Mutating a minibinder against a Sel1 repeat protein

The target is a Sel1 repeat family protein from Alphaproteobacteria, possibly one domain of a longer chain. Its site spans several helices and the loops between them. All structures and outcomes here are model predictions, and experiments might show something different.

Target sequence: MKFFVIAAHIFFLTAQNAFSQSFDKGFTAYMLGNYFQAIIEWRHKASLGSATAMANLGNMYEVGAGVEQDKVLAHQWYNLAASNGDVVARKNKQNLEKNMTELQISNARILAKKCMVSGYLDCD

Starting binder, a 63-residue minibinder: MTYSEFMNELFPDPDDRKAAVELLEKFVAENGPEALAGESPNARPPVDLDNPEDLAERLADLD

The two are predicted to dock like this:
Amino acid sequence: MKFFVIAAHIFFLTAQNAFSQSFDKGFTAYMLGNYFQAIIEWRHKASLGSATAMANLGNMYEVGAGVEQDKVLAHQWYNLAASNGDVVARKNKQNLEKNMTELQISNARILAKKCMVSGYLDCD
Amino acid sequence: MTYSEFMNELFPDPDDRKAAVELLEKFVAENGPEALAGESPNARPPVDLDNPEDLAERLADLD
């Protein structure tokens, strides 16, 4: 009994730590349906310039996961992600534009520039 | 831990697990497989606010 309990505890801690380093913490929260925590984790990584975190935020605003759906903010985040090297985000931005007005796109570009100038801090 | 072991631990109910796999597949289709690992292979560093040339270049790249 004691050896199984100790071995199980060590295995769980080791597996949990290794898996957390393999998967993004924001994505883990997203998969569990904890969209609030996913946004917290990805906003933090986005503030550090993570293109992937920016793309994930763009997706959340595009579909309204944990936030009210907002194509303007989705475009902002995809644009920043693409600028920081996320090629898929550039495609997602272009696809989103097919369902946006020119004014919405113009506003999104303004917000993206404001976000960047603030060091990714004033973005939503 | 393997991906399969992780999913079985988080979603012990097979119906929940199936729904999670479908969401994951949709997420990957929309955002690419790199989104699971947390960083794009073409990632750039954050904009350098103390470098006017970098800031100007990065602002011009937003379209």
């Amino acid at each position: 009994m004691k050896f199984f309990v100790i071995a199980a505890h060590i295995f769980f801690l080791t597996a949990q730590n290794a898996f957390s380093q393999s998967f993004d913490k924001g994505f883990t929260a997203y998969m569990l349906g904890n969209y609030f925590q996913a946004i917290i984790e990805w906003r933090h990584k986005a503030s550090l310039g993570s293109a992937t975190a920016m793309a994930n935020l763009g997706n959340m605003y595009e579909v309204g996961a944990g936030v009210e759906q907002d194509k303007v903010l989705a475009h902002q985040w995809y644009n920043l992600a693409a600028s920081n090297g996320d090629v898929v985000a550039r495609k997602n931005k272009q696809n989103l534009e097919k369902n946006m007005t020119e004014l919405q796109i113009s506003n999104a570009r303004i917000l993206a520039k404001k976000c960047m100038v603030s060091g990714y801090l004033d973005c939503d | 831990m393997t991906y399969s072991e992780f999913m079985n631990e988080l979603f012990p109910d097979p119906d929940d697990r199936k729904a999670a796999v479908e969401l994951l597949e949709k997420f990957v289709a929309e955002n690419g497989p790199e989104a699971l690992a947390g960083e794009s292979p073409n990632a750039r560093p954050p904009v350098d606010l103390d470098n006017p040339e970098d800031l100007a270049e990065r602002l011009a790249d937003l379209d």

Each design mutates the reference, the best binder so far, and replaces it only by ranking higher.

1. Problem: The starting binder has no reliable pose, so its contacts are unknown. What does changing loop serine 40 to histidine do? Solution: The rank is about the same, and the reference stays. The pose is still uncertain, leaving no contacts to interpret.

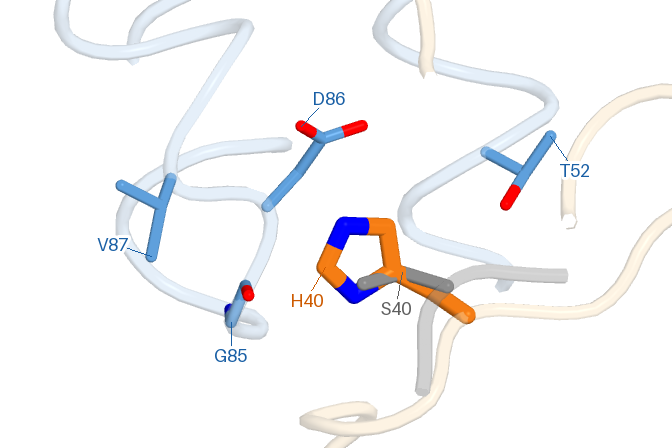
Serine 40 to histidine near target Thr52 and Asp86, with the old side chain gray, the new one orange and target residues blue. These views use one predicted model apiece and draw its polar contacts as dashes; the description keeps to bonds found in a majority of the models.

2. Problem: Still without known contacts, how does the binder fare with glutamate 30 to glutamine, in helix 2? Solution: It ranks higher and becomes the reference. A pose emerges, with Gln30 hydrogen-bonding to target Asn59 and, through backbone, Asn92. A neutral amide may suit these uncharged partners better than a carboxylate.

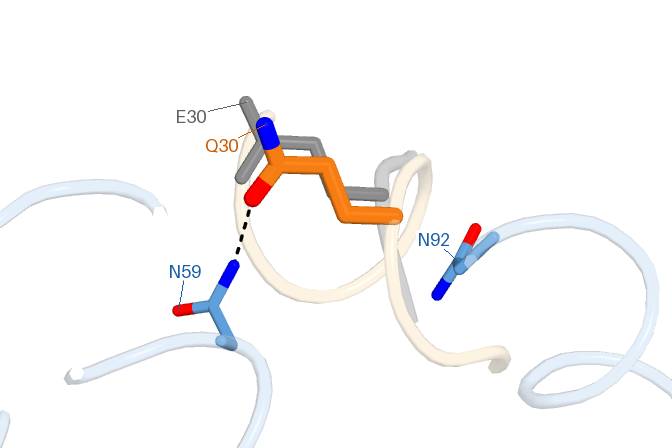
Glutamate 30 to glutamine, with target Asn59 and Asn92.

3. Problem: Binder Arg58, in helix 4, hydrogen-bonds to target Asn84 and lies against Met116. What follows from arginine 58 to glutamate? Solution: The design ranks far lower, and no dependable pose remains. Glutamate probably lacks the reach and hydrogen-bond donors to serve both partners.

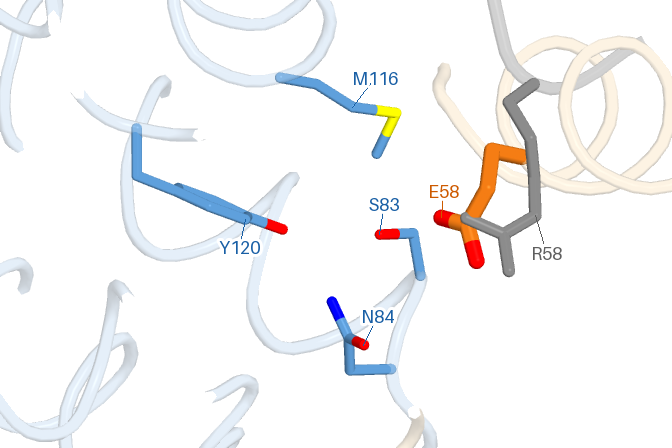
Arginine 58 to glutamate, with target Asn84 and Met116.

4. Problem: Helix 4 takes leucine 55 to isoleucine and arginine 58 to leucine. Leu55 grazes target Val117, while Arg58 contacts Asn84 and Met116. How does the pair compare? Solution: It ranks far lower, again without a settled pose. Either mutation could contribute, but losing arginine's long, polar side chain would explain this result and the previous one.

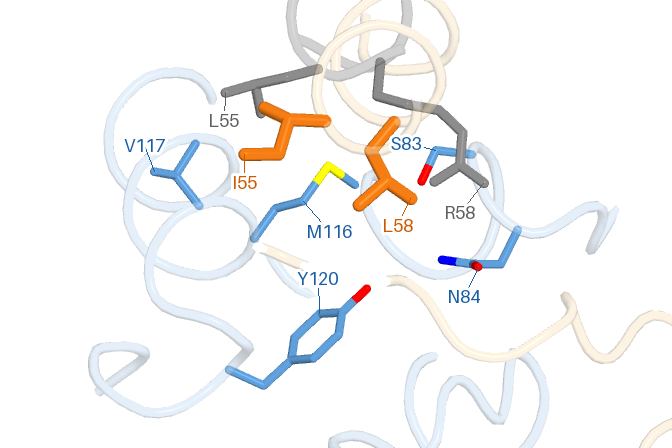
Leucine 55 to isoleucine and arginine 58 to leucine, with target Asn84, Met116 and Val117.

5. Problem: Binder Phe6, in helix 1, rests on target Phe19 and Phe23; Arg17, in helix 2, has no lasting contact. What comes of phenylalanine 6 to isoleucine with arginine 17 to proline? Solution: Ranking higher, this becomes the reference. The pose shifts: Ile6 holds no contact, while Pro17 packs against target Lys2, Val5 and Ile6. Binder Tyr3 and Ser4 gain hydrogen bonds to target Asp24 and Asp86, as several helix 2 contacts disappear. Proline's ring plausibly suits its largely nonpolar patch, though neither mutation is tested alone.

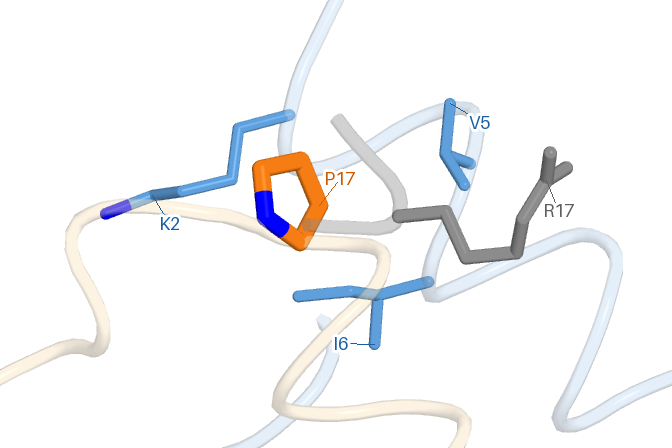
Arginine 17 to proline, with target Lys2, Val5 and Ile6.

6. Problem: Binder Pro12, in helix 1, makes no persistent target contact. Does proline 12 to lysine matter? Solution: The design ranks higher and is carried forward. Lys12 makes none either, but binder Asp15 gains a salt bridge to target Lys2, while hydrogen bonds to target Tyr30 and Tyr35 go. The effect seems indirect, perhaps from relieving proline's constraint on the helix.

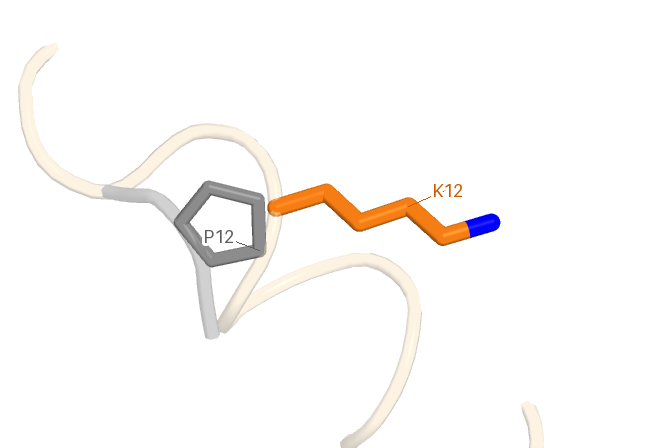
Proline 12 to lysine, with no target residue close enough to draw.

7. Problem: Binder Ile6 has no regular partner, and Ala20, in helix 2, just brushes target Met31. What about isoleucine 6 to leucine with alanine 20 to glutamine? Solution: A higher rank makes this the reference. Gln20 packs on Met31, and binder Asn8 and Leu24 gain contacts with target Asn59 and His9. Glutamine may fill a gap, and leucine, still without a partner, may steady helix 1; their shares are unknown.

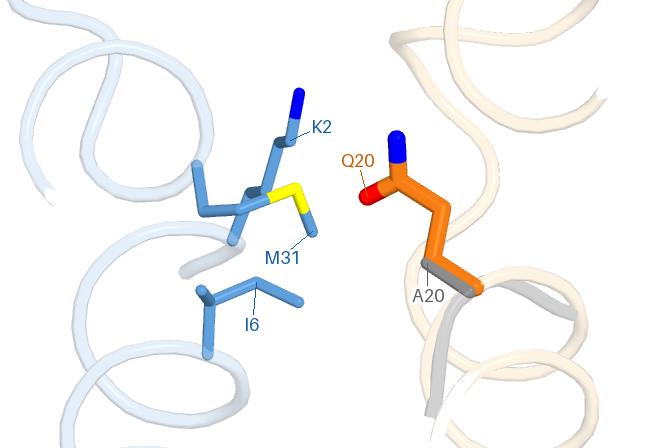
Alanine 20 to glutamine, with target Lys2, Ile6 and Met31.

8. Problem: Binder Gln20 sits on target Met31. Leu36, in helix 3, contacts target Phe23 and Phe27 and shares a backbone hydrogen bond with Asp24. How do glutamine 20 to tryptophan and leucine 36 to isoleucine fare? Solution: Together they rank far lower. Trp20 adds target Ile6 and Tyr30, but position 36 loses its backbone bond, and binder Asn8 releases Asn59. Tryptophan's bulk or isoleucine's branching may unseat the binder.

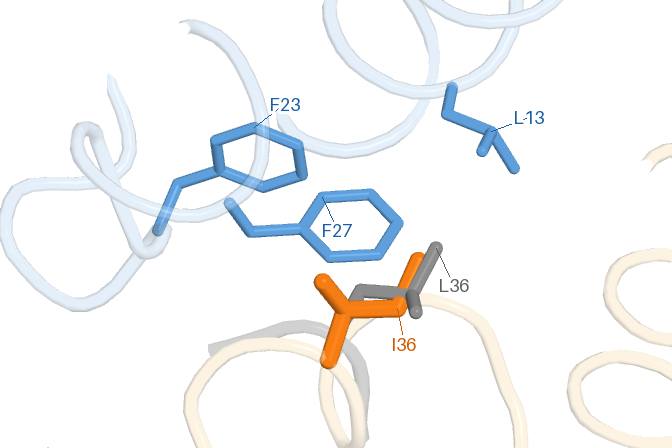
Leucine 36 to isoleucine, with target Leu13, Phe23 and Phe27.

9. Problem: In helix 1, Asn8 hydrogen-bonds to target Asn59 and Asn92, and Phe11 nestles against Tyr30, Trp42, Asn59 and Met60. What results from asparagine 8 to valine with phenylalanine 11 to serine? Solution: The design ranks lower. Val8 only skims the target, and Ser11 offers just a hydrogen bond to Asn59. Lost amide bonds and lost aromatic packing may both count.

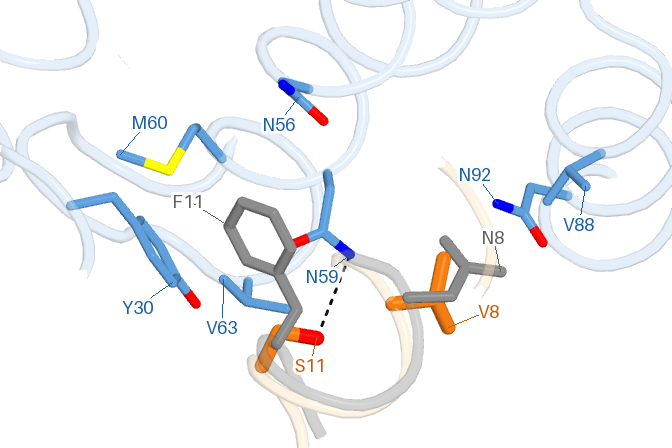
Asparagine 8 to valine and phenylalanine 11 to serine, with target Tyr30, Asn59, Met60 and Asn92.

10. Problem: Binder Met7, in helix 1, lies against target Phe27, Trp42 and Asn56. What is the effect of methionine 7 to leucine? Solution: This design ranks far lower. Leu7 keeps the same partners, but binder Asn8 and Val28 lose target Asn59 and Leu13. Perhaps a branched side chain fits less well than flexible methionine and displaces its neighbours.

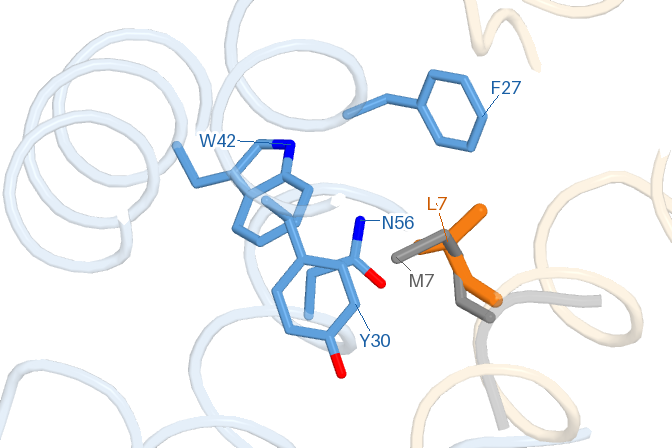
Methionine 7 to leucine, with target Phe27, Trp42 and Asn56.

11. Problem: Binder Leu36 contacts target Phe23, Phe27 and Asp24. Where does leucine 36 to tryptophan place the design? Solution: It ranks far lower than the reference. Trp36 retains those contacts and adds target Leu13, yet binder Asn8 and Leu24 lose Asn59 and His9. As design 8 also hints, this spot may need leucine's particular shape.

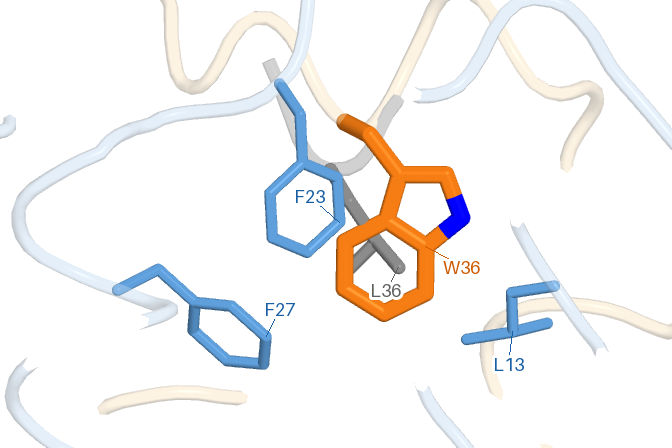
Leucine 36 to tryptophan, with target Leu13, Phe23 and Phe27.

12. Problem: Binder Phe11 meets target Tyr30, Trp42, Asn59 and Met60. Loop residue Arg44 packs on target Asn84 and hydrogen-bonds to the backbones of Ser83 and Asn84. What do phenylalanine 11 to tyrosine and arginine 44 to tyrosine do? Solution: The pair ranks far lower. Tyr11 bonds to target Asn56 but leaves Trp42 and Met60, and Tyr44 loses the hydrogen bonds. Position 11 may prefer a purely nonpolar ring, though either change could be responsible.

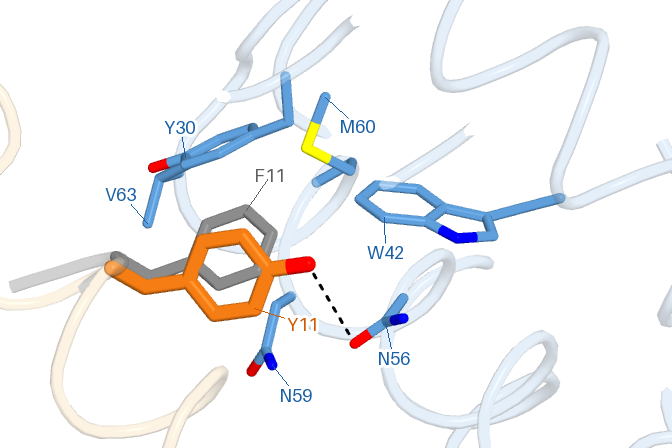
Phenylalanine 11 to tyrosine, with target Tyr30, Trp42, Asn56 and Met60.

13. Problem: In the binder's loop, Arg44 holds target Ser83 and Asn84, and Pro46 rests on Tyr120. What happens with arginine 44 to methionine and proline 46 to aspartate? Solution: Far lower is where this design ranks. Met44 merely grazes target Leu48 and Ser50, Asp46 finds no steady partner, and binder Val47 leaves target Met116. The loop probably relies on arginine's hydrogen bonds, proline's packing or both.

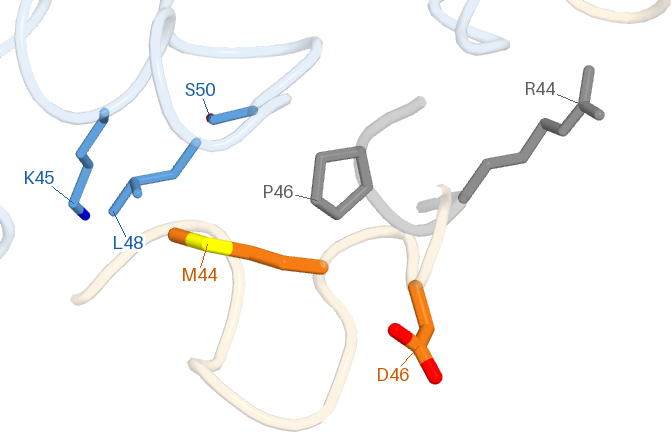
Arginine 44 to methionine and proline 46 to aspartate, with the old binder laid onto the new pose, near target Lys45, Leu48 and Ser50.

14. Problem: Leu24, in helix 2, touches target His9 and Phe27; Leu59, in helix 4, covers target Lys113, Met116 and Val117. How does leucine 24 to phenylalanine with leucine 59 to alanine compare? Solution: The combination ranks far lower. Phe24 adds target Leu13, but binder Gln20 leaves Met31, and Ala59 scarcely reaches the target. One site may be crowded and the other underfilled.

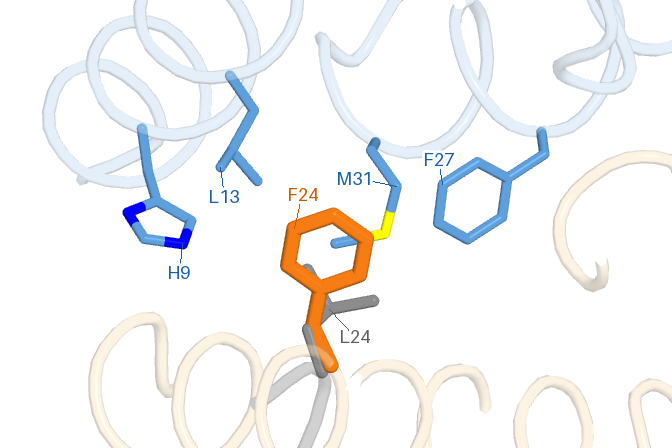
Leucine 24 to phenylalanine, with target His9, Leu13, Phe27 and Met31.

15. Problem: Binder Leu24 contacts target His9 and Phe27, and Leu62, in the tail, sits among target Asn79, Leu80, Ala112, Lys113 and Met116. What about leucine 24 to phenylalanine with leucine 62 to glutamate? Solution: These mutations rank far lower. Glu62 leaves that pocket for salt bridges with target Arg90 and Lys93, which may not repay the lost packing. Phe24 could share the blame: it loses His9, and binder Gln20 again leaves Met31.

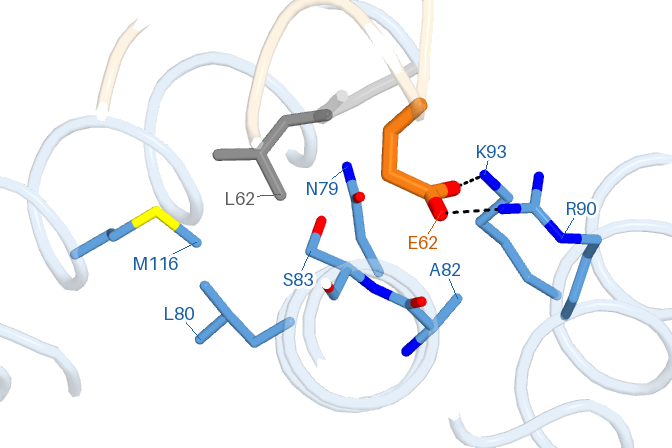
Leucine 62 to glutamate, with target Leu80, Arg90, Lys93 and Met116.

16. Problem: Binder Ala37, in helix 3, hydrogen-bonds through backbone to target Lys45. What does alanine 37 to tyrosine bring? Solution: The design ranks lower. Tyr37 packs on target Phe23 and Asp24, but the Lys45 bond goes, and binder Leu36 loses both Phe23 and Asp24. The ring appears to displace its neighbour.

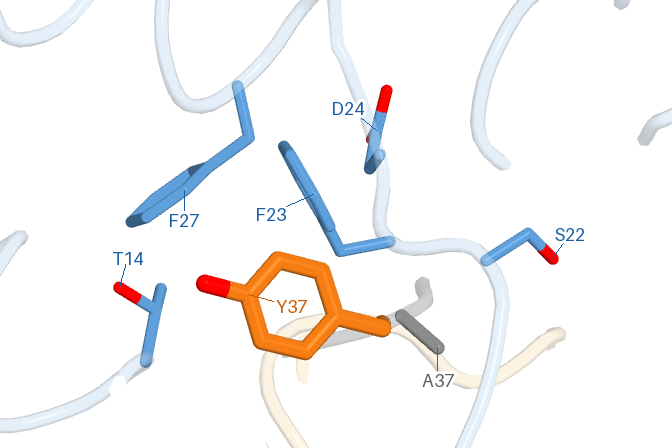
Alanine 37 to tyrosine, with target Phe23, Asp24 and Phe27.

Design 7 is best overall, ranking far higher than the start, with a confidently predicted interface. It carries Leu6, Lys12, Pro17, Gln20 and Gln30, although Gln30's early contacts do not persist.

Best sequence: MTYSELMNELFKDPDDPKAQVELLEKFVAQNGPEALAGESPNARPPVDLDNPEDLAERLADLD

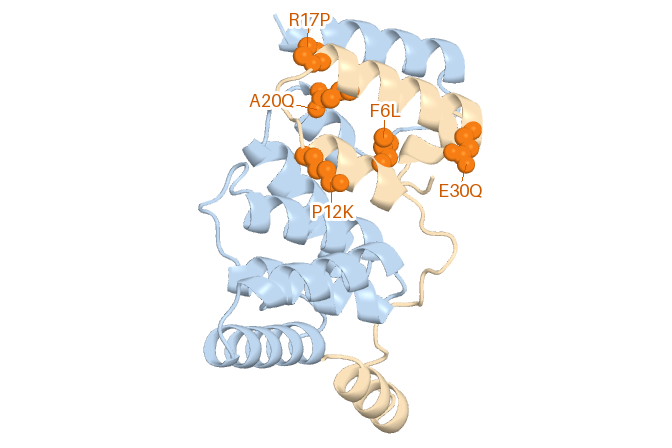
The whole final complex, with the target pale blue, the binder pale orange and side chains that differ from the start as orange spheres.

The predictions favor closely fitted nonpolar side chains on the target's aromatic face: binder Met7 and Phe11 around target Tyr30, Trp42 and Phe27, and Leu24 and Leu36 against Phe27. They also favor binder Pro17 by target Val5 and Ile6, Gln20 on Met31, and a small residue at 37. A second patch, around target Met116 and Tyr120, takes binder Pro46, Val47, Leu59 and Leu62.

Favored polar anchors are binder Tyr3 and Ser4 at target Asp24 and Asp86, Arg44 and Arg58 at Asn84, and Asn8 at Asn59, a bond missing from many lower-ranked designs. Several of these preferences rest on paired mutations or contacts alone. The predictions argue against removing those arginines, changing the branching at 7, adding large rings at 36 or 37, and shrinking or charging the helix 4 and tail leucines at 59 and 62.